Side-chain requirements of an antibody Fv against an EF-hand domain-containing protein

The target was an EF-hand domain-containing protein from Streptomycetaceae, or possibly one domain of it, with the sequence: MTGEAERLLARVVQTCHGYPSQWDAWTVGGLYLFLHYRHGEGTVEHHPGPDIDTWTADSWNEGRSKLLARWDDGTSDGAISLSDFLGAAGLELAPGASIT

Its site consisted mainly of strands and loops, with a short stretch of helix, and mixed leucines and aromatic residues with charged side chains. The binder was an antibody Fv that began as: VH: EVQLVQSGAEVKKPGSSVKVSCKASGYNITAYIMHWVRQAPGQGLEWIGEILPGFDYTNYNQKFKDRATLTVDKSTSTAYMELSSLRSEDTAVYYCARDIYDEEAGNALDIWGQGTLVTVSS VL: DIQMTQSPSSVSASVGDRVTITCKASQGIGNYLAWYQQKPGKSPKLLIYAASTLQSGVPSRFSDSGSGTDFTLTISSLQPEDFATYFCQQDYGTTSTFGGGTKVEIK

Predicted structure:
């Protein structure tokens, strides 16, 4: 077994239809992750939990987030597919993961 | 049963280092944030830092960031806190504690180790 | 860092009394506050998290109220086993901080 089993997502919910690309995600262990891509930059952050409205500044102010991964692909792109995001972030969907 | 069992008490000289262990059982140590907290004799609780081993994530109280190192050995389910350049002010009981995750409530420390007394004296 | 100011530093009370402990944050922390009980020679024990939720096995005489900056832990009818020191903790910012503690002594 690898230590990467905890990088398996059990549930993914897309929270922004246009751009930036954005998802709420939960690992198989129940850890909440915020997935965000804008201007070629992707981030994975842990918050205590999702805000009802993930577009508010409250979850991002006051240093509440824990940055788990960040990359920049050198583009100015505002959107990315979930598959490409997960690949870049080192995350995988668990068998039977819920995607909505 | 979820447990955190820490290594035994240590007596250290100023300028040396200490490495305290915290063995987790009953859950997957890599799936939860582990915190380290200390308590000097007769004093309150002081947060040292946190580690999430599954993501290679650590975060330290600025006071300790140059002297503290948090690691996890996934194969033995054991967390470690190392504190270097010890001073008499570092005499304290050192605790590991697991962060409970609750989507609505955020984080709190639901399971604590029994504590490890580190005494720094010449 | 977010400072947590806890008061009083100590209180003496009789069995059956209502005890109130306050914790004030230096800035708004929503409901990201937890309360811990620590008995002499023991590790802390989680009582309440999310400023309102009792941890499993904690007696209902313990309660919390407040949000934002001002929080109160209440013990509605003090029992002999409630002799302990109580700490609040914020986990809102990038670093976590604890209040200074309140020692509750049974008369």
């Amino acid at each position: 077994m690898t230590g990467e089993a905890e990088r398996l997502l059990a549930r993914v919910v897309q929270t922004c239809h246009g751009y930036p690309s954005q998802w709420d995600a939960w690992t198989v262990g129940g850890l909440y992750l915020f997935l965000h891509y804008r201007h070629g930059e992707g981030t994975v952050e842990h918050h205590p939990g999702p805000d009802i409205d993930t577009w508010t500044a409250d979850s991002w102010n006051e240093g509440r987030s824990k940055l788990l991964a960040r990359w920049d692909d050198g583009t100015s792109d505002g959107a990315i597919s979930l598959s490409d995001f997960l690949g870049a972030a080192g995350l995988e969907l668990a068998p039977g993961a819920s995607i909505t | 049963e979820v447990q955190l069992v820490q290594s035994g008490a240590e007596v250290k000289k100023p300028g040396s280092s200490v490495k305290v262990s915290c063995k987790a059982s009953g859950y997957n140590i890599t799936a939860y944030i582990m915190h380290w907290v200390r308590q000097a004799p007769g004093q309150g609780l002081e947060w040292i830092g946190e580690i999430l081993p599954g993501f290679d994530y650590t975060n330290y109280n600025q006071k300790f960031k140059d002297r503290a190192t948090l690691t996890v050995d996934k194969s033995t389910s054991t967390a470690y806190m190392e504190l270097s350049s010890l001073r008499s002010e570092d005499t304290a009981v050192y605790y590991c504690a697991r962060d409970i995750y609750d989507e609505e409530a955020g984080n709190a420390l639901d399971i604590w180790g029994q504590g490890t007394l580190v005494t720094v004296s010449s | 860092d977010i400072q947590m100011t806890q008061s009083p530093s100590s209180v003496s009370a009789s069995v059956g009394d209502r005890v109130t402990i306050t914790c004030k944050a230096s800035q708004g922390i929503g409901n990201y506050l937890a309360w811990y009980q620590q008995k002499p020679g023991k590790s802390p024990k989680l009582l309440i998290y999310a400023a309102s939720t009792l941890q499993s096995g904690v007696p209902s005489r313990f309660s919390d109220s407040g949000s934002g900056t001002d929080f109160t832990l209440t013990i509605s009818s003090l029992q002999p086993e409630d002799f302990a020191t109580y700490f609040c903790q914020q986990d809102y910012g990038t670093t976590s901080t604890f209040g200074g503690g309140t020692k509750v002594e049974i008369k």

Heavy- and light-chain residues carry the prefixes H: and L:, and target residues carry none. Numbering is sequential along each chain. All structures and binding effects described here were computed, and none was measured. Each candidate was made from, and compared with, the best design so far, termed the reference.

With H:Y57→F, the complex was predicted to form less readily, and the starting design remained the reference. This CDR-H2 tyrosine had rested against K66 and L68. Phenylalanine removed only the hydroxyl, suggesting that a polar ring tip mattered, but the candidate could not be placed reliably enough to show why.

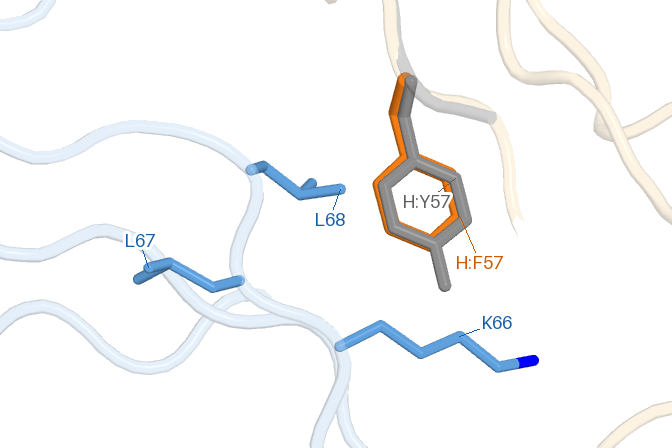
H:Y57→F beside K66, L67 and L68, with the old side chain in gray, the new in orange and target residues in blue. Each close-up shows one of several predicted models, with close polar atoms joined by dashes; the text goes by what most predictions agree on, which may be fewer bonds.

When the binder took on H:I33→M, its modelled engagement was impaired. The CDR-H1 isoleucine had packed against K66, and methionine gave no dependable binding geometry. A compact, branched side chain may have supported the lysine better than a longer, flexible one.

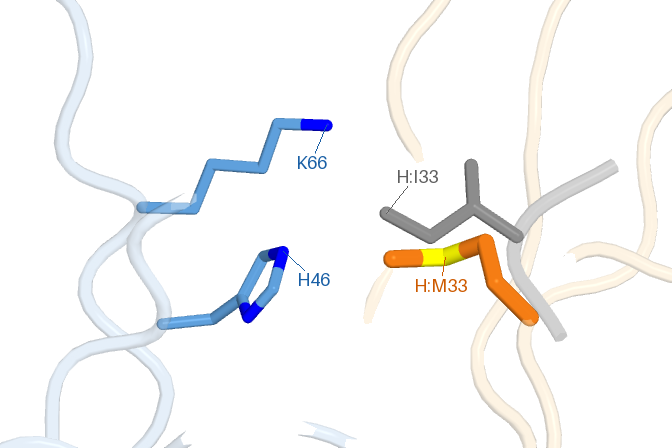
H:I33→M beside target H46 and K66.

With L:Y32→A in the binder, predicted affinity fell. The CDR-L1 tyrosine had lain against P48 and R64 and hydrogen-bonded to the latter. Alanine probably could not reach either, although its complex was too uncertain to inspect.

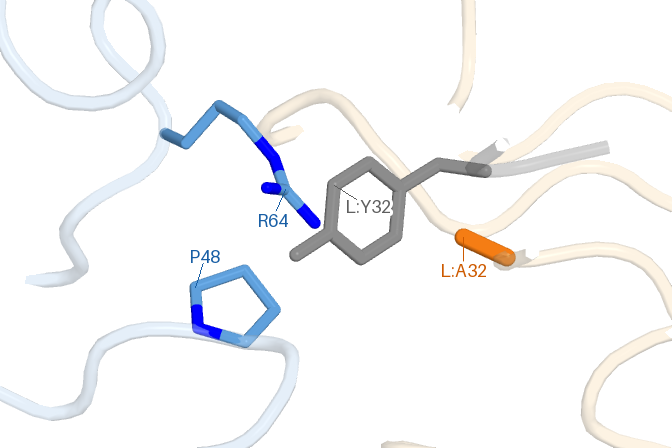
L:Y32→A with target P48 and R64.

For H:G54→Y, binding was expected to decrease relative to the reference. The backbone of this CDR-H2 glycine had hydrogen-bonded to R7. No trustworthy arrangement emerged with tyrosine, which may have crowded the site or disfavored a conformation accessible to glycine.

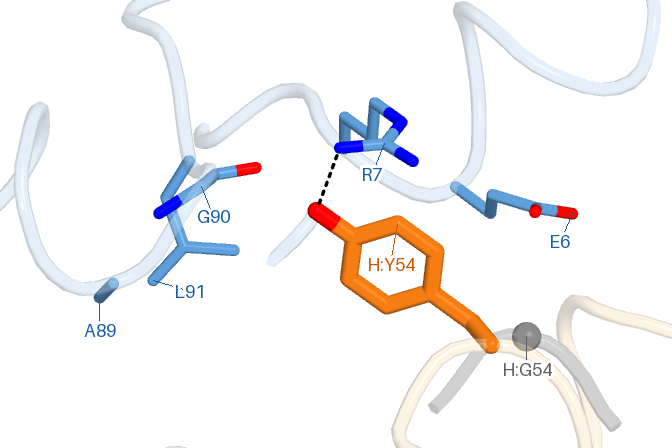
H:G54→Y among target E6, R7, A89, G90 and L91.

Adding H:Y101→F/L:Y32→F made computed binding little different, and the pair was not retained. In CDR-H3, the ring at H:101 kept target Y32, H46 and P48 while exchanging G30 for H47. L:F32 lost R64, including the hydrogen bond, but lay along P48, G49 and P50. The hydroxyls thus seemed jointly dispensable, perhaps because new ring packing compensated.

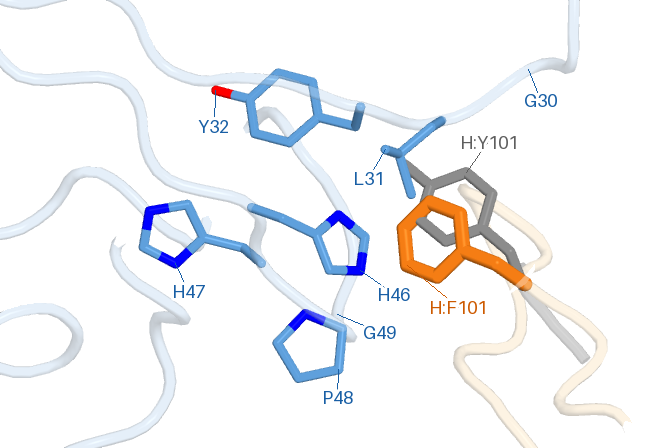
H:Y101→F with target G30, Y32, H46, H47 and P48 among the residues drawn.

With H:Y101→H, the complex was predicted to form more readily, and this candidate became the reference. Histidine kept G30 and gained L31, giving up target Y32, H46 and P48. The binder also shifted, separating H:I33 from K66 and H:F55 from L33, and breaking the salt bridge between H:K74 and E6. The smaller polar ring may have allowed a better seating, but the contacts alone did not explain the gain.

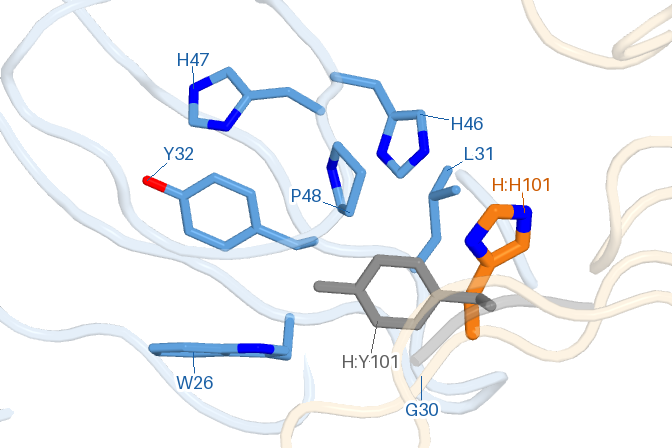
H:Y101→H among target W26, G30, L31, Y32, H46, H47 and P48.

When the binder took on H:E50→L, its predicted engagement was severely impaired. The CDR-H2 glutamate had packed against K66 and formed a salt bridge with it. Leucine yielded no credible complex, plausibly because it left the lysine's positive charge without a partner.

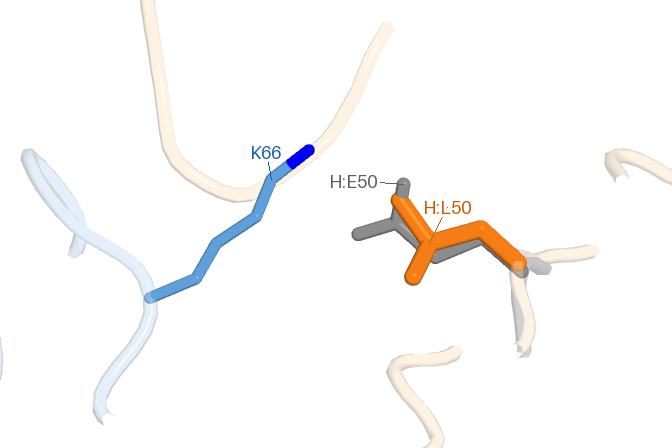
H:E50→L beside target K66, with the variant laid onto the earlier design's pose.

On introduction of H:A31→L, computed affinity rose, and the substitution was carried forward. Alanine had only grazed A5 and E6, whereas leucine packed against both and extended to V28 and G29. Elsewhere, H:I33 and H:L52 gained contact with target L31, and the salt bridge from H:K74 to E6 returned. The larger nonpolar side chain apparently filled space between CDR-H1 and the target's helix and loop.

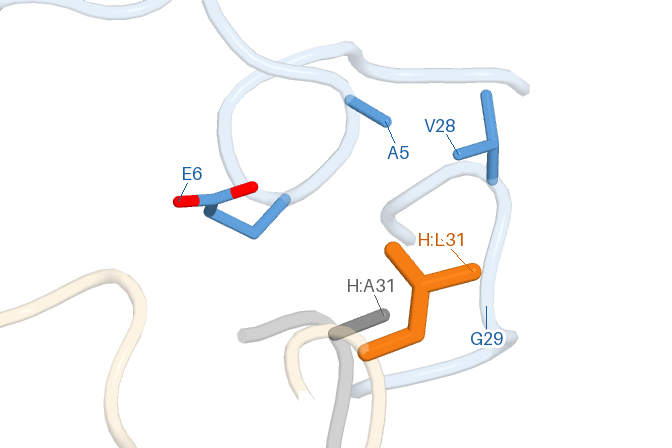
H:A31→L with target A5, E6, V28 and G29.

For H:F55→I/L:Y32→A, binding was expected to decrease sharply relative to the reference. H:F55 had contacted R7, L68 and L91, while L:Y32 by then lay against P48 and I52. Without these rings, the binder could not be positioned with confidence. The light-chain substitution had been unfavorable alone in the starting design, but the share due to H:F55→I was not isolated.

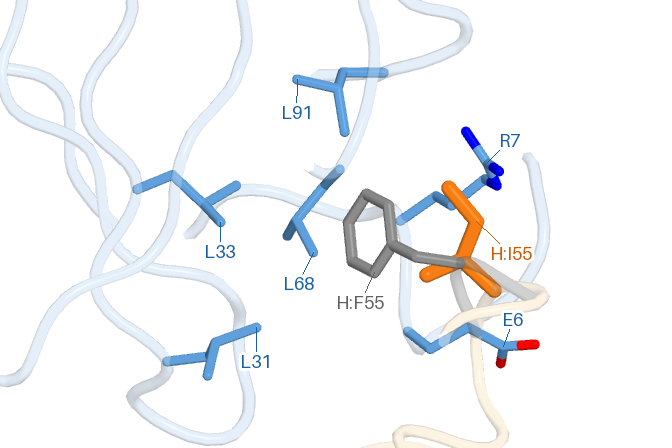
H:F55→I near target R7, L31, L33, L68 and L91, with the variant laid onto the earlier design's pose.

Adding L:T94→A left modelled binding about the same, so threonine stayed. This CDR-L3 residue had packed along G63, R64 and S65, and both its main chain and its side chain had hydrogen-bonded to the G63 backbone. Alanine retained only packing against R64, and H:L31 lost A5. These interactions seemed to contribute little overall, perhaps because water could replace the hydrogen bonds.

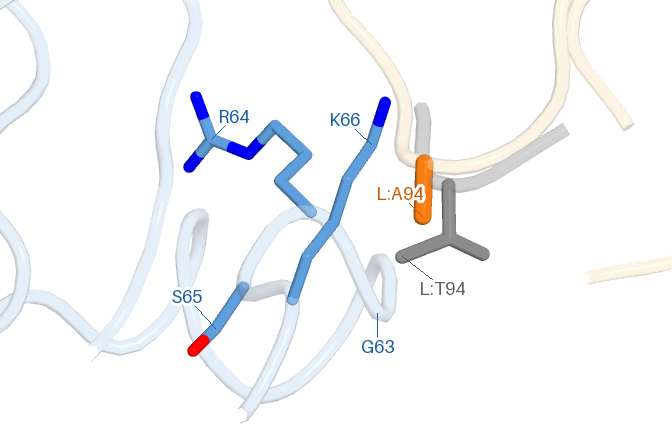
L:T94→A alongside target G63, R64, S65 and K66.

With H:Y32→S/H:F55→E, the complex was predicted to form far less readily, and its geometry was uncertain. H:Y32 had merely brushed G29, whereas H:F55 had sat against R7, L68 and L91. Placing a charge among leucines was the likelier cause, even with R7 nearby, although the substitutions were not tested separately.

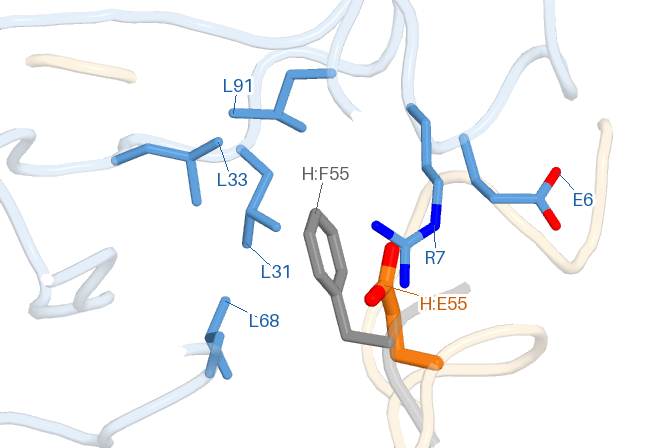
H:F55→E near target R7, L31, L33, L68 and L91, with the variant superposed on the earlier design's pose.

When the binder took on H:G106→Y, its computed engagement was impaired. Like glycine, tyrosine made only glancing contact with P48, and H:E103 lost its salt bridge to R11. The added bulk may have disturbed CDR-H3 without supplying useful packing.

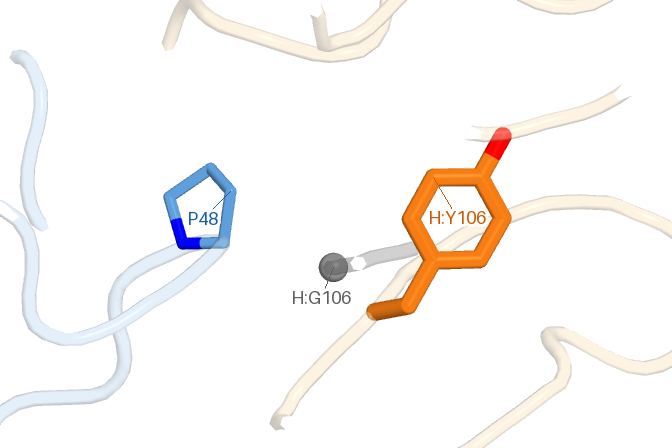
H:G106→Y beside target P48.

With H:Y57→V/L:Y92→W in the binder, predicted affinity fell steeply, and no reliable placement was found. H:Y57 had covered K66 and L68, and L:Y92 had packed against and hydrogen-bonded to R64. Valine was possibly too short, while tryptophan added bulk and lacked the hydroxyl. Either or both could have been responsible.

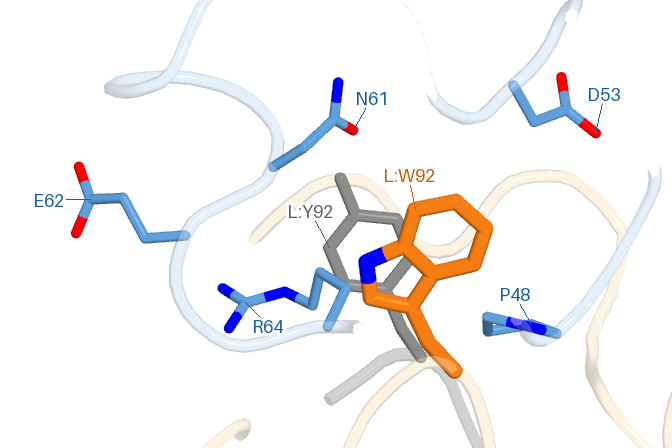
L:Y92→W with target P48, D53, N61, E62 and R64.

For H:P53→S/H:A105→S, binding was expected to increase relative to the reference, and both serines were adopted. Neither position touched the target consistently before or after, and H:L31 lost A5, so the contacts offered no explanation. An indirect effect on the shape or solvation of CDR-H2 and CDR-H3 was possible.

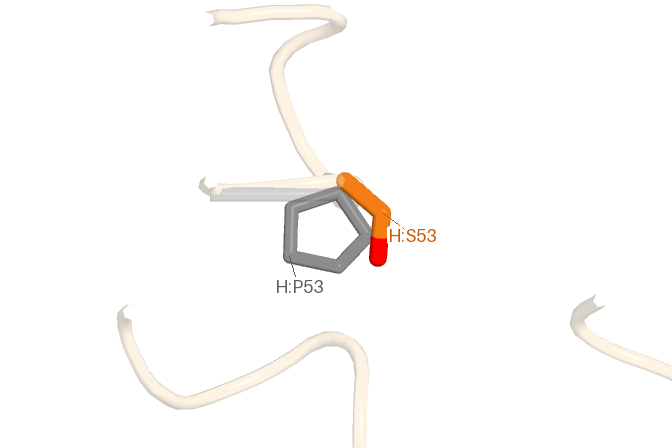
H:P53→S, with no target residue close enough to be drawn.

Adding H:D99→E/L:G30→S made predicted binding tighter, and the pair entered the reference. Aspartate had made no lasting target contact, while the longer glutamate just reached H46. Position L:30 remained without a steady partner, and H:N107 lost its hydrogen bond to H46. These changes did not account for the improvement, and neither substitution could be credited alone.

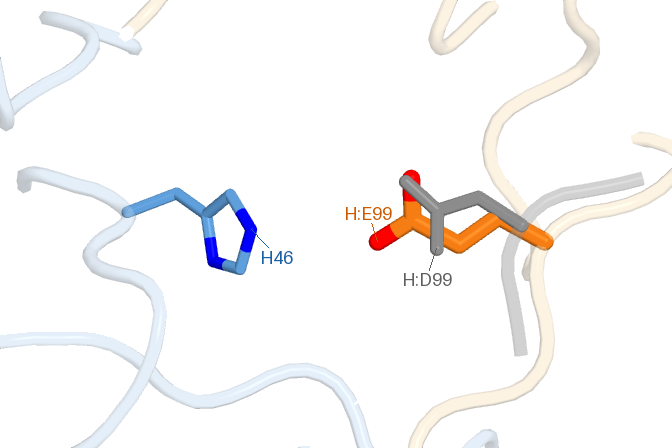
H:D99→E beside target H46.

With L:Y32→G, the complex was predicted to form much less readily, and the reference was unchanged. Tyrosine had rested on P48, whereas glycine held no stable contact and the binder shifted. H:T30 left E6, and H:L31 left E6 and V28. New contacts of H:L31 with target L31, H:I33 with K66 and H:L52 with H46 did not compensate. The light-chain ring therefore appeared to help orient the whole Fv.

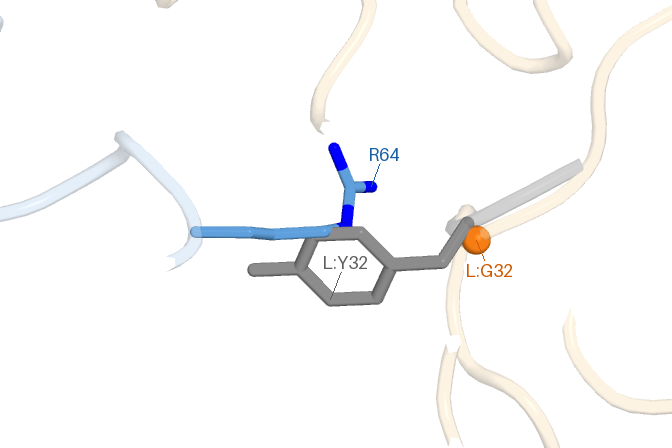
L:Y32→G near target R64, with the old binder laid onto the new pose.

The best design overall carried H:A31→L/H:P53→S/H:D99→E/H:Y101→H/H:A105→S/L:G30→S. It was predicted to bind far better than the starting design, with moderate confidence in the modelled interface. Its sequence was: VH: EVQLVQSGAEVKKPGSSVKVSCKASGYNITLYIMHWVRQAPGQGLEWIGEILSGFDYTNYNQKFKDRATLTVDKSTSTAYMELSSLRSEDTAVYYCAREIHDEESGNALDIWGQGTLVTVSS VL: DIQMTQSPSSVSASVGDRVTITCKASQGISNYLAWYQQKPGKSPKLLIYAASTLQSGVPSRFSDSGSGTDFTLTISSLQPEDFATYFCQQDYGTTSTFGGGTKVEIK

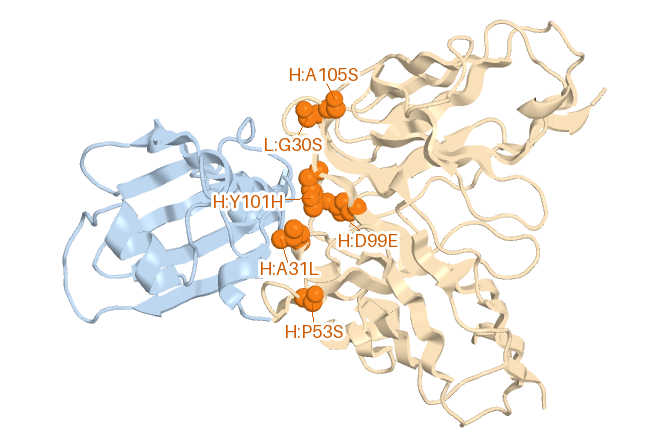
The whole final complex, with the target in pale blue, the binder in pale orange and side chains that differ from the start as orange spheres.

Taken together, the predictions favored a CDR-H2 that matched both charge and nonpolar surface: an acid at H:50 for K66, glycine at H:54 beside R7, and H:L52, H:F55 and H:Y57 around L68. They preferred leucine at H:31 against E6, V28 and G29, histidine at H:101 against G30 and L31, and isoleucine over methionine at H:33. In the light chain, they favored an aromatic ring at L:32 over P48, while L:94 tolerated alanine. The contact of L:Y92 with R64 and the salt bridges from H:K74 to E6 and H:E103 to R11 were present in the best model, but none of these residues was substituted alone. Serines at H:53 and H:105, and H:E99 with L:S30, were supported only as pairs.

The predictions argued against removing the ring at L:32, replacing the acid at H:50 with a hydrophobe, dropping the hydroxyl at H:57, or placing bulky rings at H:54 and H:106. On the less direct evidence of paired substitutions, they also disfavored an aliphatic or acidic residue at H:55.